Target: ribonuclease P protein component from Spiroplasma.

Target sequence: MKKKYRLLKNYQFEKLIVNGKYVSNQEFFIYYFYRNDKGTIRVGISVPKKRVNKAFIRNKIKRQIKHMLNDVKKEWSIDIVVMVKKNYLNNDYNTNKISLLNLLKKVSMKEENK

Starting nanobody, numbered sequentially along the chain: QLQLVESGGGLVQPGGSLRLSCEASGFNFEDAPMGWYRQAPGKQRELVAYIVIDDYTGYADSVKGRFTISRDNAKNTVYLQMNSLRPEDTAIYYCAKGTDGSFSPRTLYWGKGTPVTVSS

The two are predicted to dock like this:
């Protein structure tokens, strides 16, 4: 009820990176791990302070990505961390949304082939 | 031909510092997740630090605040700056590269390792 997605904590990020798989494109790097439960998607979003030093801009990017994720199925037993790459800053919202959704479609297709 | 060549290990006193280097070749270095693992005698290899893409980094709790991972894409090199070294940091340190879309230990490509001994 509080959030559409559960947020991953820092220790869950490390576990996901070490034990999970990844895909990437020009705008995003995504780590993912298929859970074997009937839960919902859990999401972490990482926007580096080194590239975006103003907090209000980092928070804007996180809000944009959360909004893009509204088009992703909620009944998906997966943990993901979305890491923003440099080229994200060069694109408009819709270009970045298409990029994110295409990358997550790849993740979904790999699960079906498993 | 894929290679990872570690250097910079050695003997150092407690409280000292070392900088490890890992020179990489044979793959697109800029896109590869890279990391450092270590293996103490009689123990399993454990993750020390990782670096993904530009500067997304993470560290084992036992080394946070003391160790810093970095990369230089122009030199195809990953570094591990180790400060405030302690005897429990004694291990063989391995550079590692993710493979097949994974950074899981079972799928990593490993370097040969560089030994680090922290002792008086």
């Amino acid at each position: 009820m509080k959030k559409k997605y559960r947020l991953l904590k820092n220790y869950q990020f490390e576990k996901l990176i070490v034990n999970g798989k990844y895909v990437s494109n020009q705008e995003f790097f995504i780590y993912y791990f298929y859970r074997n439960d009937k839960g919902t998607i859990r999401v972490g979003i990482s926007v580096p302070k080194k590239r975006v030093n103003k907090a209000f801009i980092r928070n804007k990017i996180k809000r944009q990505i959360k909004h893009m994720l509204n088009d992703v199925k909620k009944e998906w037993s997966i943990d993901i961390v979305v890491m923003v790459k440099k080229n994200y800053l060069n694109n408009d919202y819709n270009t970045n949304k298409i990029s994110l959704l295409n990358l997550l479609k790849k993740v979904s297709m790999k699960e079906e082939n498993k | 031909q894929l290679q990872l060549v570690e250097s910079g290990g050695g003997l150092v006193q407690p409280g000292g510092s070392l900088r490890l280097s890992c020179e990489a070749s044979g793959f697109n270095f800029e896109d590869a997740p890279m990391g450092w693992y270590r293996q103490a005698p009689g123990k399993q290899r454990e993750l020390v630090a990782y670096i993904v893409i530009d500067d997304y980094t993470g560290y084992a709790d036992s080394v946070k605040g003391r160790f810093t991972i970095s990369r230089d894409n122009a030199k195809n090199t990953v570094y591990l700056q180790m400060n405030s070294l302690r005897p429990e940091d004694t291990a063989i340190y391995y550079c590692a590269k993710g493979t097949d879309g994974s950074f899981s230990p079972r799928t990593l490509y490993w370097g040969k390792g560089t030994p680090v001994t922290v002792s008086s």

All structures and binding effects described here are computed predictions, not experimental measurements.

## Trial 1: I53F

What does I53F, in the binder's CDR2 loop, do to binding?

Prediction: Binding is weaker than in the starting design, which remains the parent. I53 rests against target F29 and K85, whereas the variant cannot be placed reliably. The ring may be too bulky for this spot.

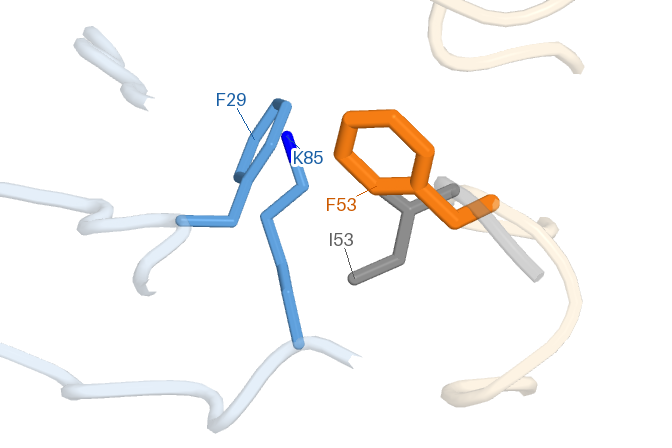
I53F overlaid on the parent's pose near target F29 and K85, with the old side chain gray, the new one orange and target residues blue. In every panel, a dashed line is a polar contact in that particular model; the text follows the consensus of the predictions, so the two can differ.

## Trial 2: S104F

How does the design respond to S104F in CDR3?

Prediction: Binding is about the same, so the edit is not kept. Serine and phenylalanine both merely graze target V18, and the binder's framework residue L47 loses its contact there. The added ring finds little to lie against.

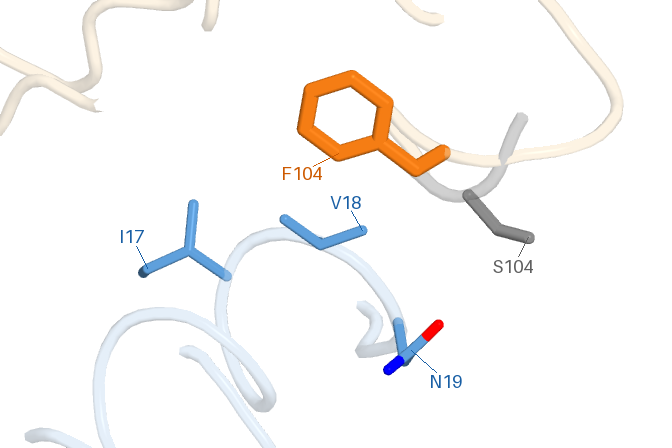
S104F beside target I17, V18 and N19.

## Trial 3: Y56A

What follows when Y56A trims a CDR2 tyrosine to a methyl group?

Prediction: Binding weakens, and the parent stays. Y56 hydrogen-bonds to the backbone of target S46 and V84 and packs against P48 and M83. Alanine has neither hydroxyl nor ring, which probably explains the loss, although its pose is uncertain.

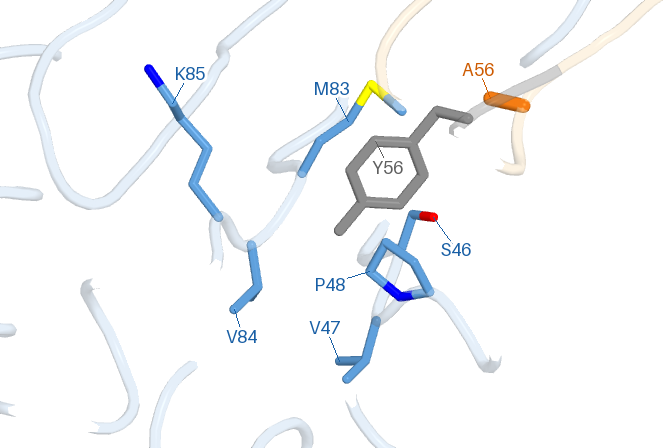
Y56A with target S46, V47, P48, M83, V84 and K85.

## Trial 4: F103I

Does exchanging a CDR3 ring for a branched chain, F103I, matter?

Prediction: Binding is essentially unchanged, and F103 stays. It only skims target I17, V18, G20, Y22 and Y31, while isoleucine skims the first two. Neither side chain seems to contribute much in this parent.

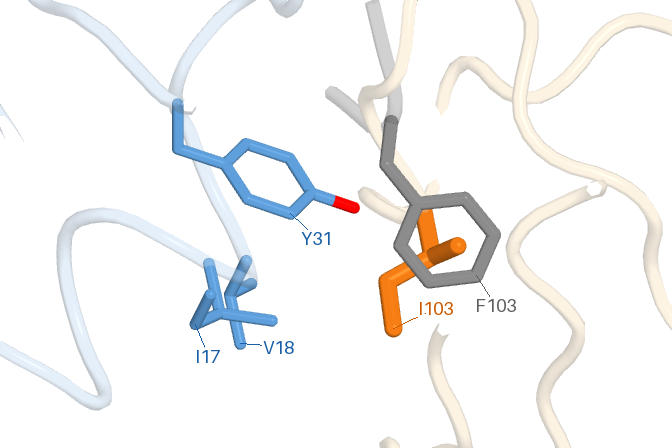
F103I near target I17, V18 and Y31.

## Trial 5: V52M

How does V52M in CDR2 fare?

Prediction: The variant binds more weakly and is set aside. V52 sits against the rings of target F29 and Y31. Methionine yields no dependable pose, and its long, flexible chain may fit them less well than a compact, branched one.

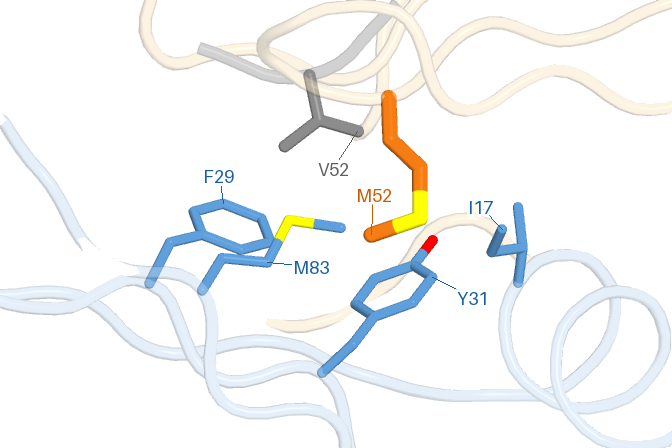
V52M with target I17, F29, Y31 and M83.

## Trial 6: P33A

What is the effect of P33A in CDR1?

Prediction: Binding is weaker, so proline stays. Its ring lies against target Y22 and F29. The alanine variant's placement is unclear, but a smaller side chain would plausibly cover less of this aromatic surface.

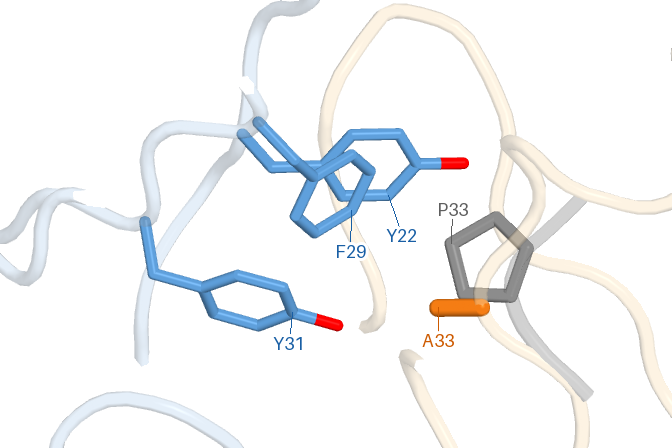
P33A beside target Y22, F29 and Y31.

## Trial 7: G101Y

What happens when G101Y gives a CDR3 glycine a side chain?

Prediction: Weaker binding results, and the edit is dropped. G101 forms a backbone-to-backbone hydrogen bond with target Y22. Tyrosine may obstruct that close approach or reshape the loop, though there is no trustworthy pose to confirm either.

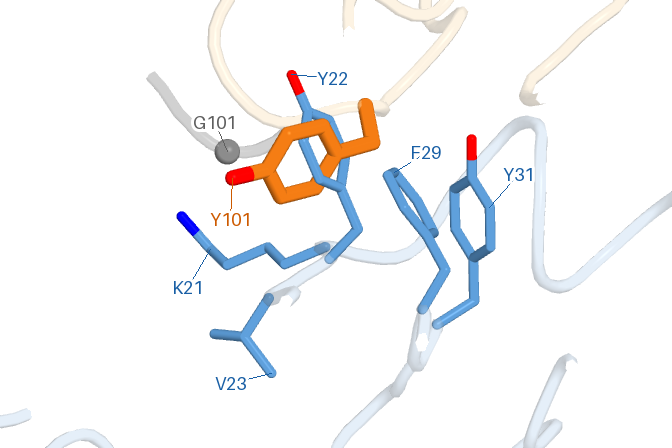
G101Y overlaid on the parent's pose, with target K21, Y22, V23, F29 and Y31.

## Trial 8: D55Y

What comes of trading a CDR2 charge for an aromatic ring with D55Y?

Prediction: Binding is much stronger, and this variant becomes the parent. D55 lies against target K50 and forms a salt bridge with it. Y55 instead packs against target P48 and hydrogen-bonds to the backbone of S46 and V84, contacts that binder Y56 makes in the starting design. A ring anchored by backbone hydrogen bonds is probably worth more than a salt bridge to a flexible lysine. The gain comes even though binder L47 loses touch with target V18.

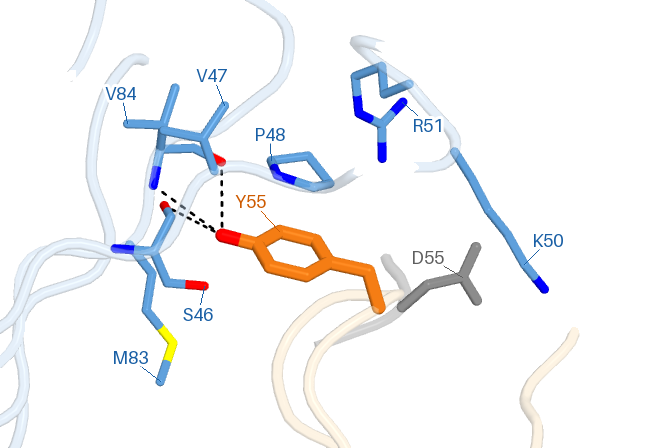
D55Y with target S46, V47, P48, K50, R51, M83 and V84.

## Trial 9: V52I

What does one extra carbon in CDR2, through V52I, change?

Prediction: Binding strengthens, and the edit joins D55Y in the parent. In the Y55 design, V52 touches target F29, Y31 and M83; I52 keeps all three and reaches I17. Unlike methionine, isoleucine retains valine's branch near the backbone, which may let it fill this hydrophobic patch more snugly.

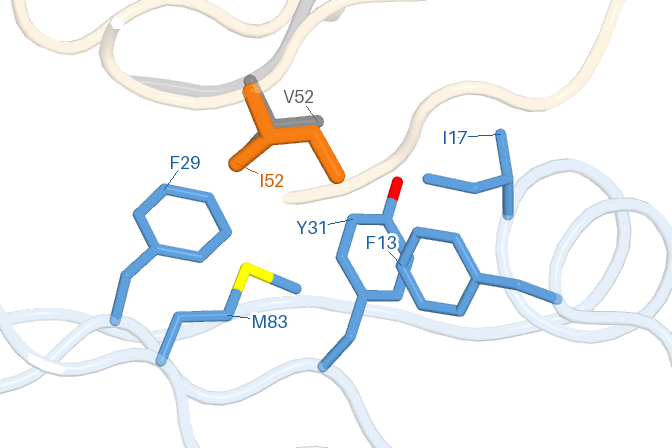
V52I among target F13, I17, F29, Y31 and M83.

## Trial 10: F103Y

How does adding a hydroxyl in CDR3 with F103Y play out?

Prediction: Binding is much weaker, and the parent stands. The backbone of F103 now hydrogen-bonds to target Y31, whereas Y103 has no consistent target contact. Binder D100 gains a contact with target Y22, but the hydrogen bonds from binder G101 to target Y22 and from binder Y55 to target S46 disappear. The hydroxyl seems to unsettle the pose well beyond its own site.

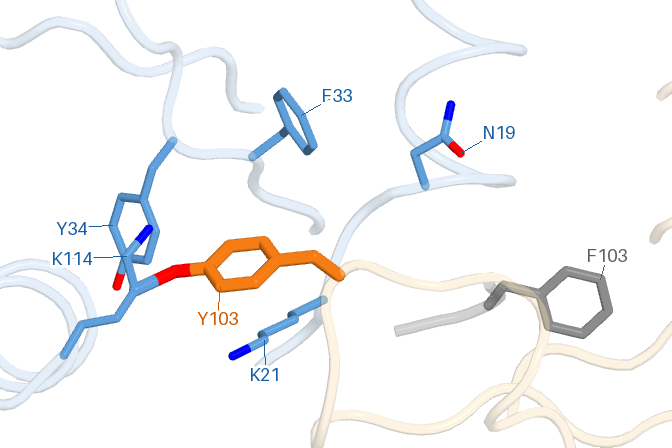
F103Y, with the parent overlaid on the variant's pose, near target N19, K21, F33, Y34 and K114.

## Trial 11: S102G

What if S102G removes a small CDR3 side chain?

Prediction: The variant binds far more weakly and is discarded. S102 only brushes target G20, K21, Y22 and Y31, and glycine brushes the first two. However, neighbouring binder G101 loses its backbone bond to target Y22. Two consecutive glycines may leave the loop too flexible to hold that pairing.

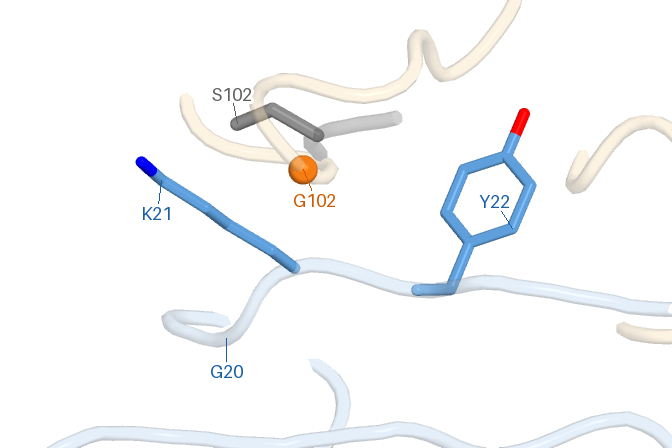
S102G beside target G20, K21 and Y22.

## Trial 12: D54Y

How does D54Y in CDR2 compare with the parent?

Prediction: Binding is weaker, so D54 stays. Its salt bridge with target R51 gives way to a hydrogen bond with R51 and packing against R51 and P48. Binder D31 gains a hydrogen bond to target S24 and binder Y55 reaches target V47, while binder I53 leaves target M83. The new contacts apparently do not make up for the charge pair.

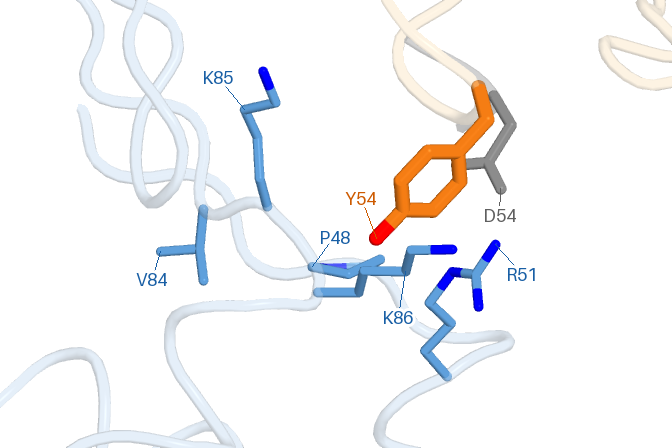
D54Y with target P48, R51, V84, K85 and K86.

## Trial 13: P33I

What does a branched side chain do in CDR1, with P33I?

Prediction: Binding holds about level, and the parent keeps proline. Both residues contact target Y22 and F29. I33 adds target Y31, but binder I52 loses target Y31 and I17, so the changes may cancel. Taken with P33A, this suggests that nonpolar bulk matters here more than proline's rigidity.

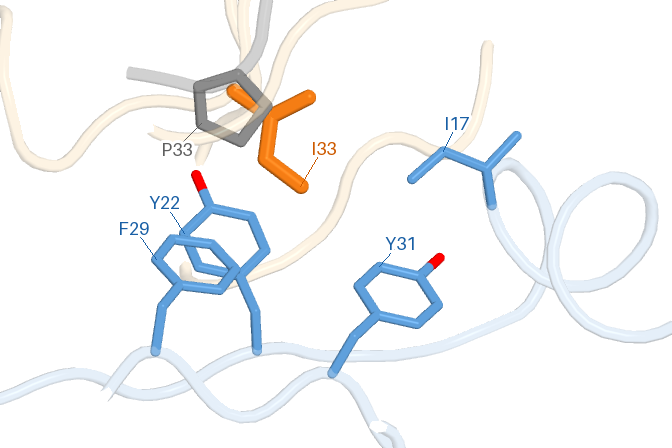
P33I near target I17, Y22, F29 and Y31.

## Trial 14: Y55L

What results from making a CDR2 side chain aliphatic with Y55L?

Prediction: Much weaker binding follows, and Y55 is retained. Leucine still meets target P48 and adds K50 and R51, but cannot make tyrosine's hydrogen bonds to the S46 and V84 backbone. Binder Y56 picks up the target S46 bond and a P48 contact, while binder I53 loses target M83. Hydrophobic packing alone appears insufficient at position 55.

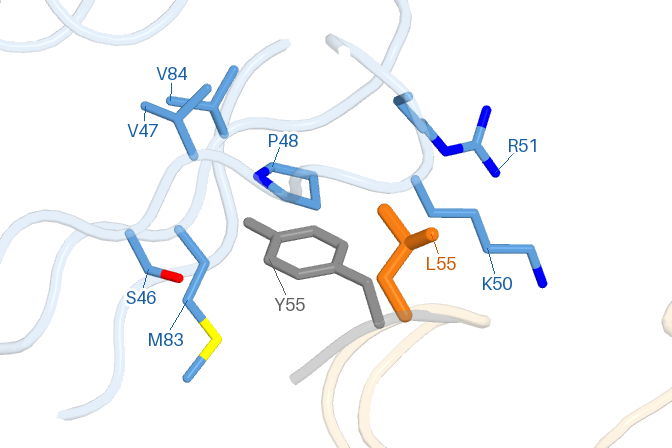
Y55L with target S46, V47, P48, K50, R51, M83 and V84.

## Trial 15: I53L

Does moving a side-chain branch in CDR2, I53L, make a difference?

Prediction: Binding is stronger, and the edit is carried into the parent. I53 contacts target F29, M83 and K85, while L53 keeps only F29 and K85. Binder Y55 gains target V47, and binder I52 loses target I17. These contacts do not clearly explain the gain, though leucine may help the loop settle without phenylalanine's bulk.

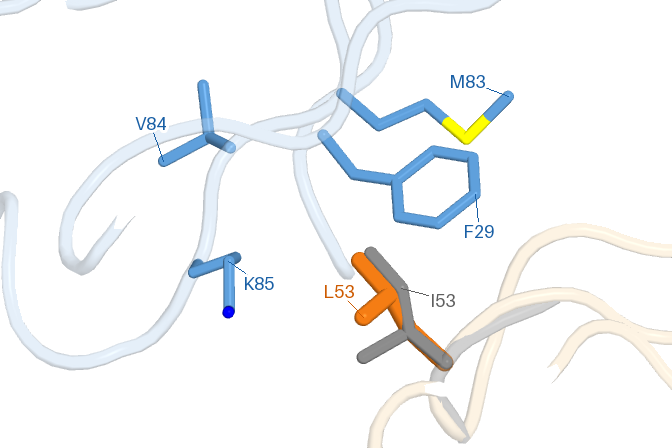
I53L beside target F29, M83, V84 and K85.

## Trial 16: Y55D

How does this parent respond when Y55D restores the original CDR2 aspartate?

Prediction: Binding becomes far weaker, so tyrosine stays. Y55 hydrogen-bonds to the backbone of target S46 and V84 and lies against S46, V47 and P48. D55 instead touches target P48 and K50 and bonds to the K49 backbone. The backbone of binder D54 gains a bond to target K50, while binder Y56 loses target V81. These substitutes seem a poor exchange for the tyrosine anchor.

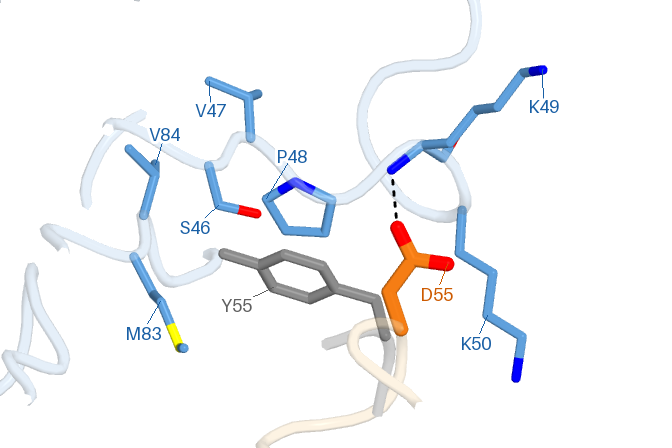
Y55D with target S46, V47, P48, K49, K50, M83 and V84.

## Trial 17: Y56R

What does a positive charge in CDR2, from Y56R, bring?

Prediction: Binding weakens, and the edit is left out. Y56 now nestles against target F13, S46, V81 and M83. Arginine keeps only F13 and M83, although binder I52 regains target I17. This largely nonpolar patch probably suits a ring better than a charged chain.

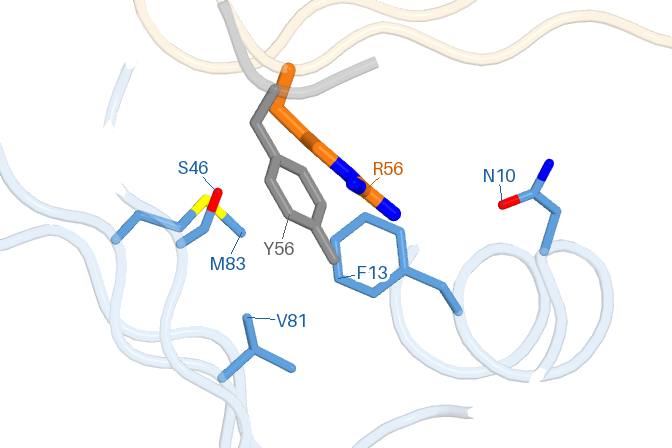
Y56R among target N10, F13, S46, V81 and M83.

## Trial 18: G98R

What happens when G98R places a long side chain in CDR3?

Prediction: Binding is much weaker, and the parent is kept. G98 hardly reaches target Y22, whereas R98 hydrogen-bonds to the backbone of target I17 and G20, and both bonds to and packs against Y31. Binder I52 also regains target I17. However, binder Y55 and Y56 both lose packing against target S46, and Y56 loses target V81. Arginine may win its contacts at the cost of unseating the tyrosines.

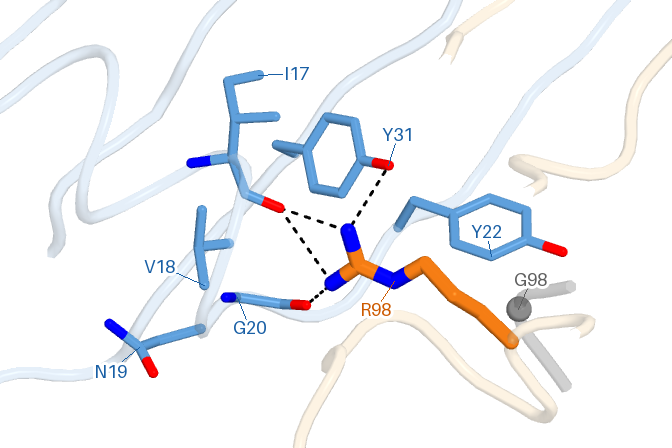
G98R with target I17, V18, N19, G20, Y22 and Y31.

## What does this target want from a binder?

The best design carries V52I, I53L and D55Y. Its interface is modelled with confidence, and its predicted binding is much stronger than the starting design's.

Final sequence: QLQLVESGGGLVQPGGSLRLSCEASGFNFEDAPMGWYRQAPGKQRELVAYIILDYYTGYADSVKGRFTISRDNAKNTVYLQMNSLRPEDTAIYYCAKGTDGSFSPRTLYWGKGTPVTVSS

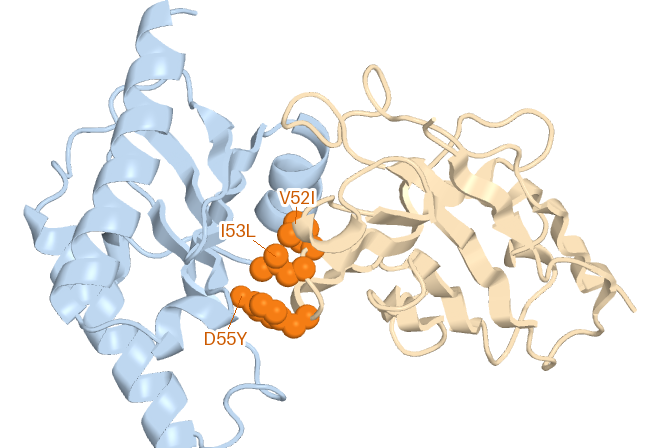
The final complex, with the target pale blue, the binder pale orange and side chains that differ from the start as orange spheres.

The predictions favor an interface built around CDR2. Tyrosine at binder position 55 brings the largest gain, bonding to the backbone of target S46 and V84 while covering V47 and P48. Beside it, binder Y56 suits the patch around target F13, V81 and M83, and binder D54 supplies a negative charge for target R51. Branched hydrophobic residues, isoleucine at 52 and leucine at 53, suit the surface around target F29, while either proline or isoleucine at CDR1 position 33 covers target Y22 and F29.

In CDR3, the predictions favor keeping G98, G101, S102 and F103, an arrangement whose backbone bonds to target Y22 and Y31. They disfavor alanine at 33, methionine at 52, phenylalanine at 53, tyrosine at 54, 101 or 103, and every tested replacement of the tyrosines at 55 and 56. They also argue against glycine at 102 and arginine at 98, both of which cost contacts elsewhere in the interface.